The target, [ribosomal protein bS18]-alanine N-acetyltransferase from Leptotrichiaceae, or possibly one domain of it: MNEKEIEEILELHNKNFLDKKRYEEIVSMYKNPNYLIFSIYEEELVGYIIIHDSFDCYELFEIAVKEKFRNKGYAQQLLYNIPDDKNTFLEVSEKNIAAIKLYEKIGFEKISIRKKYYLDGSNALIMKK

The starting design, an 83-residue minibinder: MARVVEARIEEIDRNERTGLRIFDHFVRLDDGREFVGLLFYQDGRAAMTPKSNPDRRSTARDAAREELRAAVDALRALVEAQQ

The two are predicted to dock like this:
């Protein structure tokens, strides 16, 4: 566990997601064996992935790549950290076409639609690999 | 280790072709923390997500592994009891 890495993950999270977090929340997640956290570093944090392990399955909990590193294959590289011994589920906005295409490329399939799940009225796609 | 004192599910979607069933879930621990989120059930396996949409929060996201296991086991048993 690296304090600088945690600070950079915190900054990237808070820039990209509405559910703002504190440093101690990231530390707690690193210490919690229910979460698998992987990152890519090239002199600075490039991106990270958080995977939740609920015993029978994984969930893609969160993935983020810094804007300047997007569209360079890093998100795909992060996704390959998901272990393949159990199925993995994810939820993604139907409007997030780029993410959906990436998930399909690595083997996720659309398995259900949750209507009007998000506050803006958009549907959530449930995908499984 | 906090123990499960309440567990509830409500089926909200079912995919007949794949056999996937999706539930809203609620679990309360004896220390007052709660899991709230989705439960995906397929082929005897349950995926419990502590992640909620922005309007719902789970106060048990810091749960120990044994606490998470107890919650998942309780929810799976509820689904299977309906079958």
């Amino acid at each position: 566990m690296n304090e600088k890495e945690i600070e950079e993950i915190l900054e990237l999270h808070n820039k990209n997601f509405l559910d703002k977090k504190r440093y101690e929340e990231i530390v707690s997640m690193y210490k919690n064996p229910n979460y698998l956290i992987f990152s890519i570093y090239e002199e600075e944090l490039v991106g990270y992935i958080i995977i939740h392990d609920s015993f029978d399955c994984y969930e893609l909990f969160e993935i983020a790549v810094k804007e300047k590193f997007r569209n360079k294959g890093y998100a795909q590289q992060l996704l390959y950290n998901i272990p393949d011994d159990k199925n993995t589920f994810l939820e993604v906005s139907e409007k997030n076409i780029a993410a959906i295409k990436l998930y399909e490329k690595i083997g996720f399939e659309k398995i259900s639609i949750r209507k009007k799940y998000y506050l803006d009225g958009s549907n959530a796609l449930i995908m499984k690999k | 280790m906090a123990r499960v004192v309440e567990a509830r599910i409500e089926e909200i979607d079912r995919n007949e072709r794949t056999g996937l069933r999706i539930f809203d879930h609620f679990v309360r621990l004896d220390d007052g923390r709660e899991f709230v989120g989705l439960l995906f059930y397929q082929d005897g396996r349950a995926a419990m997500t502590p992640k909620s949409n922005p309007d719902r929060r789970s106060t048990a996201r810091d749960a120990a592994r044994e606490e998470l296991r107890a919650a998942v086991d309780a929810l799976r048993a509820l689904v299977e009891a309906q079958q």

The site spans several strands and loops of the target. The binder's first three strands cover target Phe89, Glu91, Ile111, Ser112, Arg114 and Ile126. Its fourth strand runs beside target Ser54 to Glu59, and the following loop reaches target Phe61, Tyr117 and Asn34. The binder's helix rests against target Pro33, Asn34 and His52 to Asp56. All structures and outcomes described here are computed, and none is measured.

Each round mutates the template, meaning the best design so far. In the first, Asp24Arg with Arg65Pro yields a binder predicted to grip the target less firmly than the starting design, which remains the template. On the binder's second strand, position 24 gives up its salt bridge to target Arg114. In the helix, Pro65 still touches target Pro33 but lacks the arginine's contact with Phe55, hydrogen bonds to Asn34 and the Asp53 backbone, and salt bridge to Asp53. Either mutation could account for the decline.

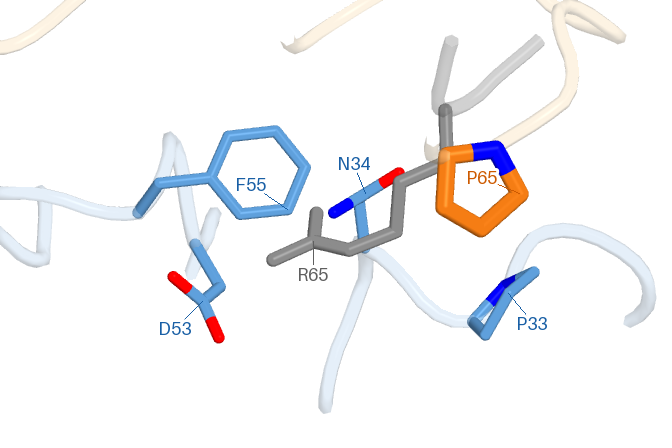
Arg65Pro, with the old side chain in gray, the new one in orange, and target Pro33, Asn34, Asp53 and Phe55 in blue. These views use one predicted model apiece and draw its polar contacts as dashes; some don't hold up in repeat predictions, and the text doesn't count them.

Predicted binding after Ala64Ser is better than that of the template. In the loop just before the binder's helix, alanine only grazes target Asn34, whereas serine forms a backbone hydrogen bond with it. Since the bond involves the main chain, serine may act by adjusting the loop's shape. The mutation is carried forward.

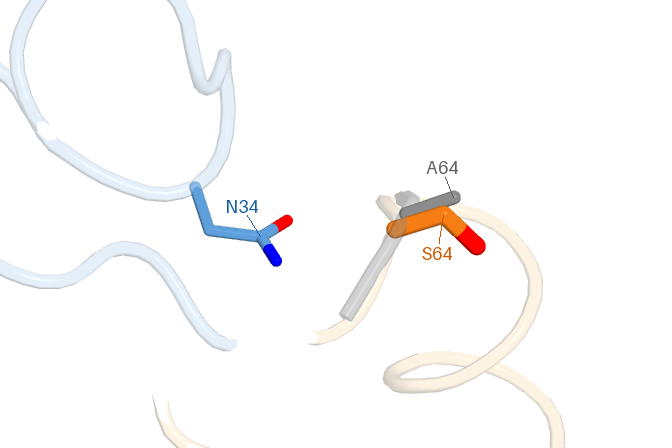
Ala64Ser beside target Asn34.

For binding to the target, Leu68Gln is predicted to be very harmful. Leucine at this helix position nestles among target Asn34, His52, Ser54 and Phe55, while glutamine offers only a hydrogen bond to Asn34. Nearby, binder Arg65 loses its hold on target Pro33 and the Asp53 backbone. A polar amide apparently cannot replace a well-fitted nonpolar side chain here, and the template keeps leucine.

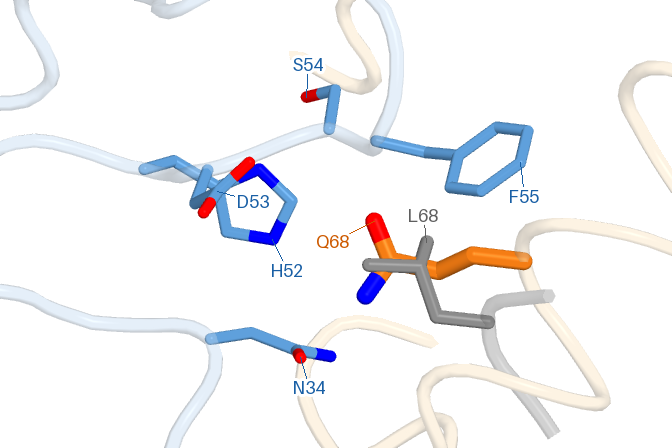
Leu68Gln among target Asn34, His52, Asp53, Ser54 and Phe55.

The computed effect of Ile22Val on binding is neutral. Isoleucine on the binder's second strand leans on target Ile126, and the shorter valine just brushes Ile126 and Ser112. That close packing seems to contribute little. The template is unchanged.

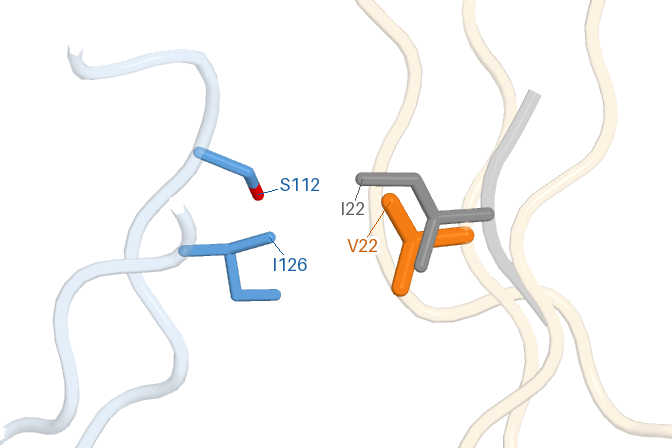
Ile22Val near target Ser112 and Ile126.

Asp13Arg with Leu20Arg yields a binder expected to hold the target less firmly than the template does. On the first strand, Arg13 preserves a hydrogen bond to target Ser112 and adds one to the Ile113 backbone. On the second, Arg20 stays against target Ile111 but loses the contact that leucine makes with Phe89 in this template, and it brings positive charge close to target Lys128. Repulsion and poorer packing are plausible causes, though the mutations are not tested separately. Neither is kept.

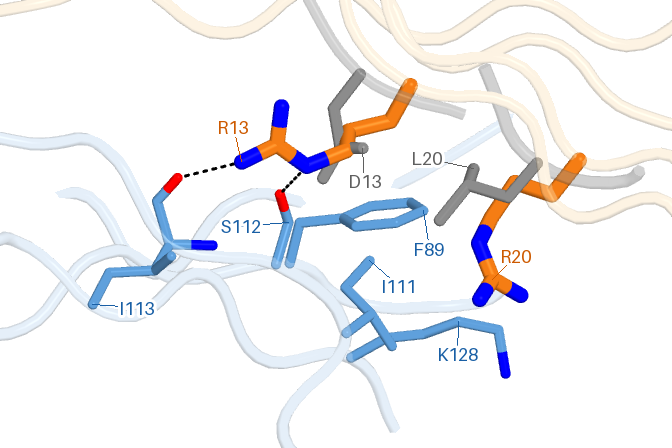
Leu20Arg and Asp13Arg with target Phe89, Ile111, Ser112, Ile113 and Lys128.

Modelled binding after Ala46Pro and Lys51Gly is better than that of the template. On the fourth strand, proline forfeits alanine's backbone hydrogen bond to target Asp56. In the loop, Lys51, which in this template only skims target Tyr117, gives way to a glycine with a backbone hydrogen bond to target Glu59. Binder Pro50 and Ser52 also engage Glu59, and Ser52 meets target Phe61, although binder Leu20 and Ala47 lose some packing. Glycine may let the loop settle closer to the target, but the gain belongs to the pair, and both enter the template.

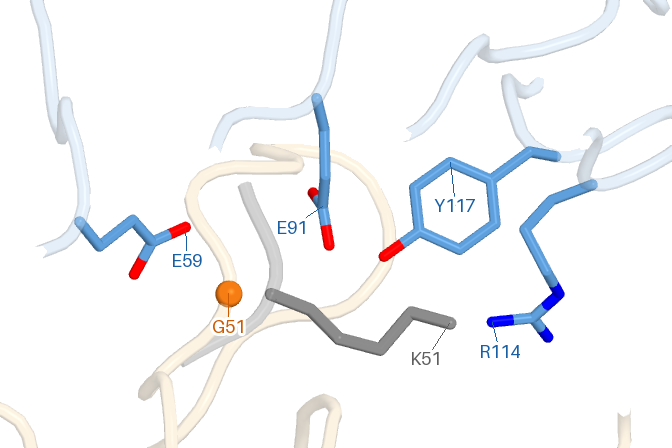
Lys51Gly with target Glu59, Glu91, Arg114 and Tyr117.

For predicted binding, Pro46Asn with Val72Ile is inconsequential. Asparagine on the fourth strand makes as little contact with target Asp56 as proline does. In the helix, the larger isoleucine rests more fully on target Ser54 and Phe55, without evident net benefit. The template retains Pro46 and Val72.

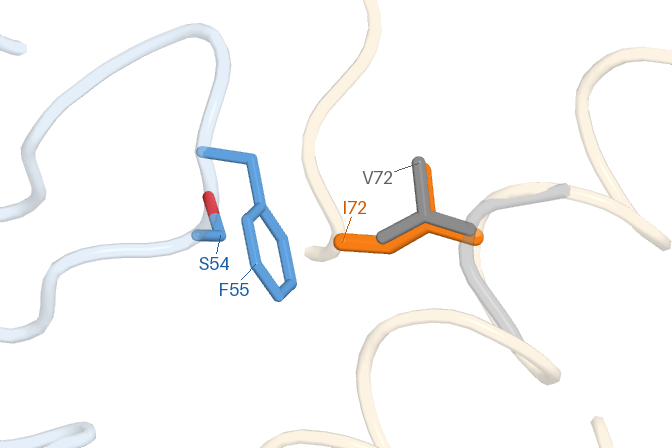
Val72Ile beside target Ser54 and Phe55.

Leu38Val with Arg65Lys is computed to be strongly detrimental to binding. Leucine on the third strand lies against target Glu91 and Ile126, while valine makes only glancing contacts. In the helix, lysine keeps the positive charge and the contact with target Pro33, but none of arginine's interactions with Asn34, Asp53 or Phe55. Arginine's broad guanidinium group can serve several partners at once, so charge alone may be insufficient, though the shortened residue 38 could also be responsible. Both mutations are discarded.

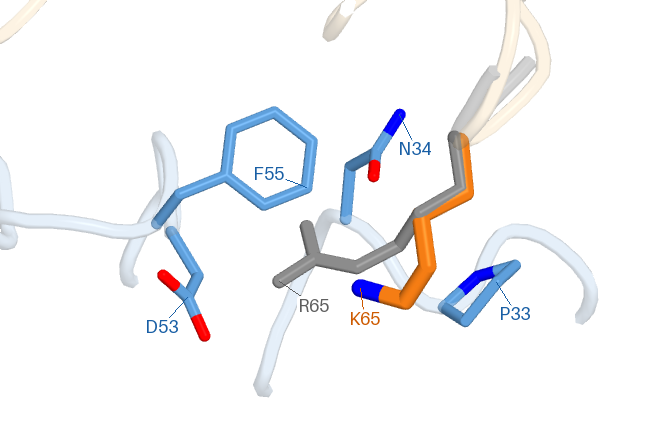
Arg65Lys with target Pro33, Asn34, Asp53 and Phe55.

Pro50Phe yields a binder predicted to grip the target more firmly than the template does. Like proline, phenylalanine at this loop position touches target His52 and Phe61, but it also forms a backbone hydrogen bond to Glu59. Binder Ala47 and Thr49 gain contact with target Phe89, and the backbone bond of binder Ser52 moves from target Glu59 to Glu91. The benefit may come from restoring the backbone NH that proline lacks. Phe50 joins the template.

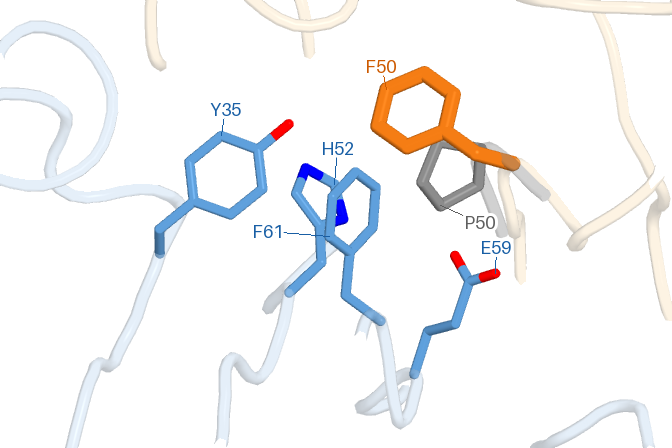
Pro50Phe with target Tyr35, His52, Glu59 and Phe61.

Predicted binding after Gly51Tyr and Ala63Leu, both in the binder's long loop, is far worse than that of the template. Tyrosine reaches target Glu91 and Tyr117 but sacrifices glycine's backbone bond to Glu59, and binder Thr49, Phe50 and Ser52 each lose an interaction. Leu63 keeps alanine's backbone bonds to target Asn32 and Asn34. Bulk at position 51 is therefore the likelier cause, though it is not isolated. The template stands.

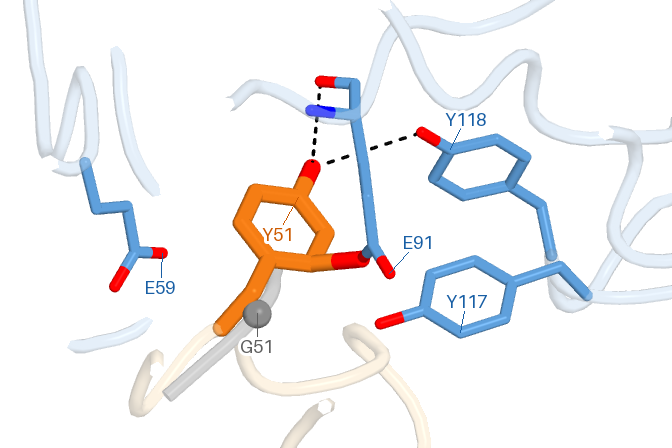
Gly51Tyr with target Glu59, Glu91, Tyr117 and Tyr118.

For binding to the target, Arg57Pro is predicted to be inconsequential. This loop arginine forms a salt bridge with target Asp19 but also lies near the positive Lys21, and proline makes no lasting contact. The lost attraction and the relieved repulsion may roughly cancel. Arginine stays in the template.

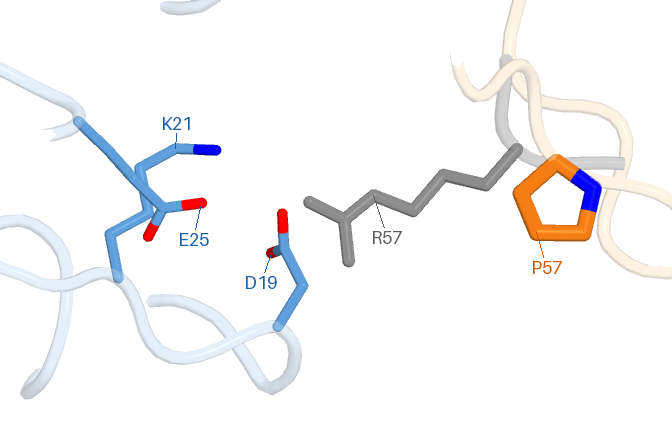
Arg57Pro with target Asp19, Lys21 and Glu25.

For modelled binding, Phe50Val is neutral. Valine preserves this loop position's contacts with target His52 and Phe61 and its backbone bond to Glu59. An aromatic ring thus appears unnecessary, which supports the inference that the advantage over proline lies in the main chain. The template keeps phenylalanine.

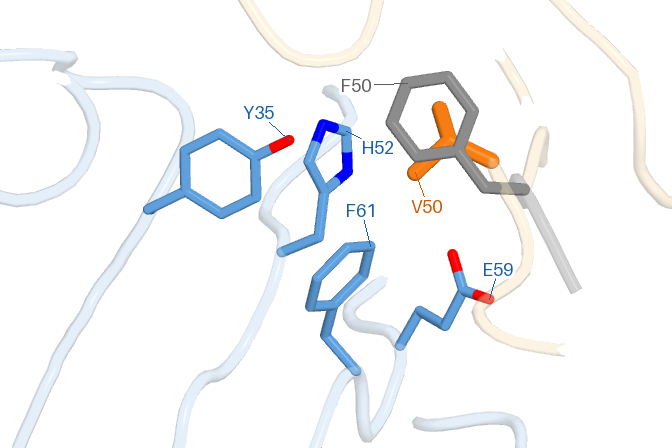
Phe50Val with target Tyr35, His52, Glu59 and Phe61.

Asp24Trp with Asp62Tyr yields a binder expected to grip less firmly than the template. Tryptophan on the second strand finds no stable partner, and the salt bridge to target Arg114 disappears. In the loop, Tyr62 gains backbone hydrogen bonds to target Asn32 and Asn34 where aspartate hardly engages, while binder Leu38 and Phe40 lose contact with target Ile126 and Ile111, respectively. As in the first round, removing Asp24 accompanies a decline, which suggests that its charge matters without proving it. The pair is dropped.

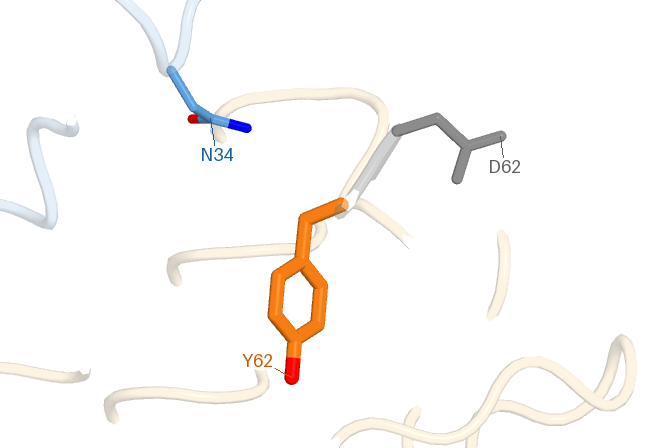
Asp62Tyr near target Asn34, with the old binder laid onto the new pose.

Computed binding after Gln42Asp and Arg69Tyr is worse than that of the template. Position 42 on the third strand loses a faint contact with target Lys128. In the helix, tyrosine rests on target Phe55 as arginine does, but binder Arg65 parts from target Pro33 and Phe55, and binder Ala47 from target Phe89. The mutated residues' own contacts do not explain the result, so the effect may be indirect. Neither mutation is retained.

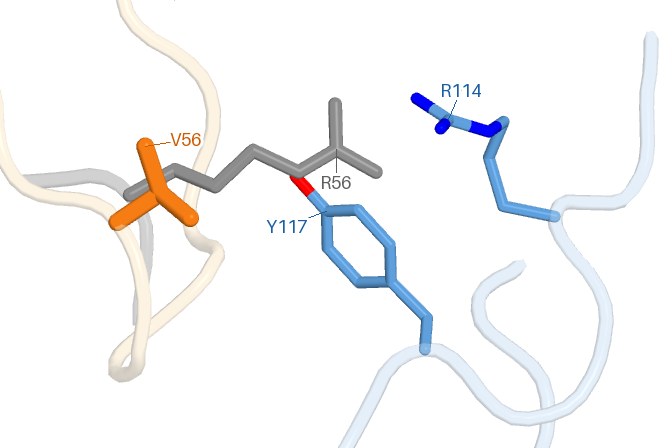
Arg69Tyr beside target Phe55.

Arg56Val makes no appreciable difference to predicted binding. The binder's loop arginine sits near the like charge of target Arg114, whereas valine has no persistent target contact. The apparent repulsion probably costs little, and the template is left as it is.

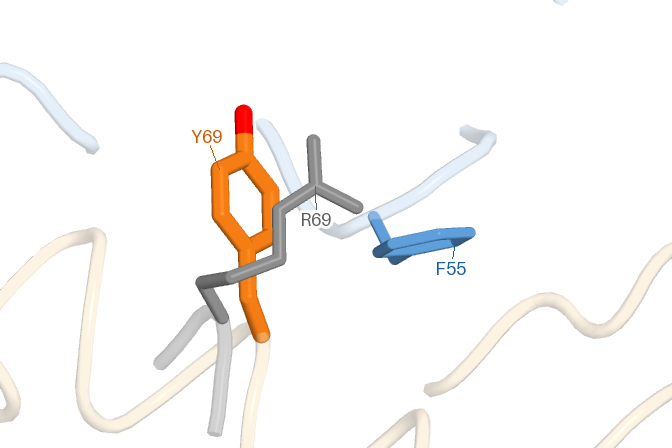
Arg56Val with target Arg114 and Tyr117.

For binding to the target, Asn53Leu is predicted to be neutral. Both residues lie against target Tyr117 from the binder's loop, and leucine adds a backbone hydrogen bond to it. Binder Ser52 meanwhile loses a hydrogen bond to target Tyr118, perhaps offsetting the gain. The mutation is not adopted.

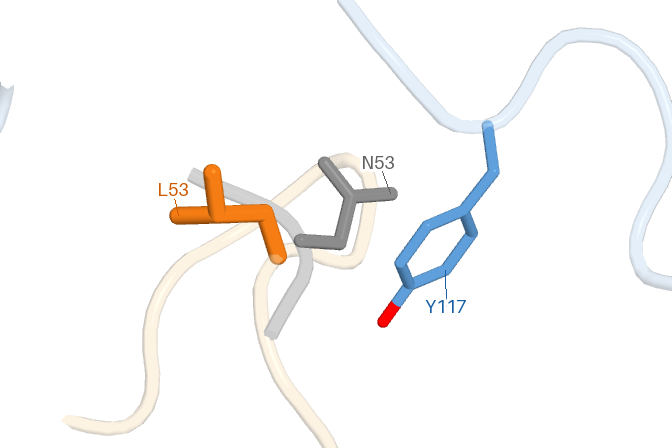
Asn53Leu beside target Tyr117.

The best design overall carries Ala46Pro, Pro50Phe, Lys51Gly and Ala64Ser. It is predicted to bind far better than the starting design, and its interface is modelled with confidence, although the Ser64 backbone bond is not among its steady contacts.

Its sequence: MARVVEARIEEIDRNERTGLRIFDHFVRLDDGREFVGLLFYQDGRPAMTFGSNPDRRSTARDASREELRAAVDALRALVEAQQ

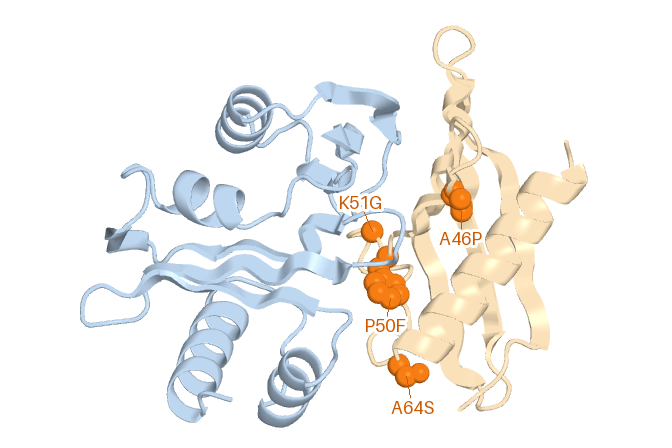
The whole final complex, with the target in pale blue, the binder in pale orange and the side chains that differ from the start as orange spheres.

Against this target, the predictions favor a binder whose helix carries a nonpolar leucine at position 68, seated among target Asn34, His52, Ser54 and Phe55. They also appear to favor arginine at 65 to link target Asn34 and Asp53, aspartate at 24 opposite target Arg114, and leucines at 20 and 38 against target Ile111 and Ile126, though the evidence for these comes from paired mutations. In the binder's loop, they favor a main chain able to bond with target Glu59, with a nonpolar residue such as phenylalanine or valine at 50 and probably glycine at 51. Serine is preferred to alanine at 64, beside target Asn34.

The predictions argue against polar glutamine at binder position 68 and proline at 50. Less certainly, they argue against bulk at 51, positive charge at 20, replacing Asp24 or Arg65, and combining Asp42 with Tyr69. Binder positions 22, 46, 53, 56, 57 and 72 tolerate the substitutions tried and appear to leave the most room for variation.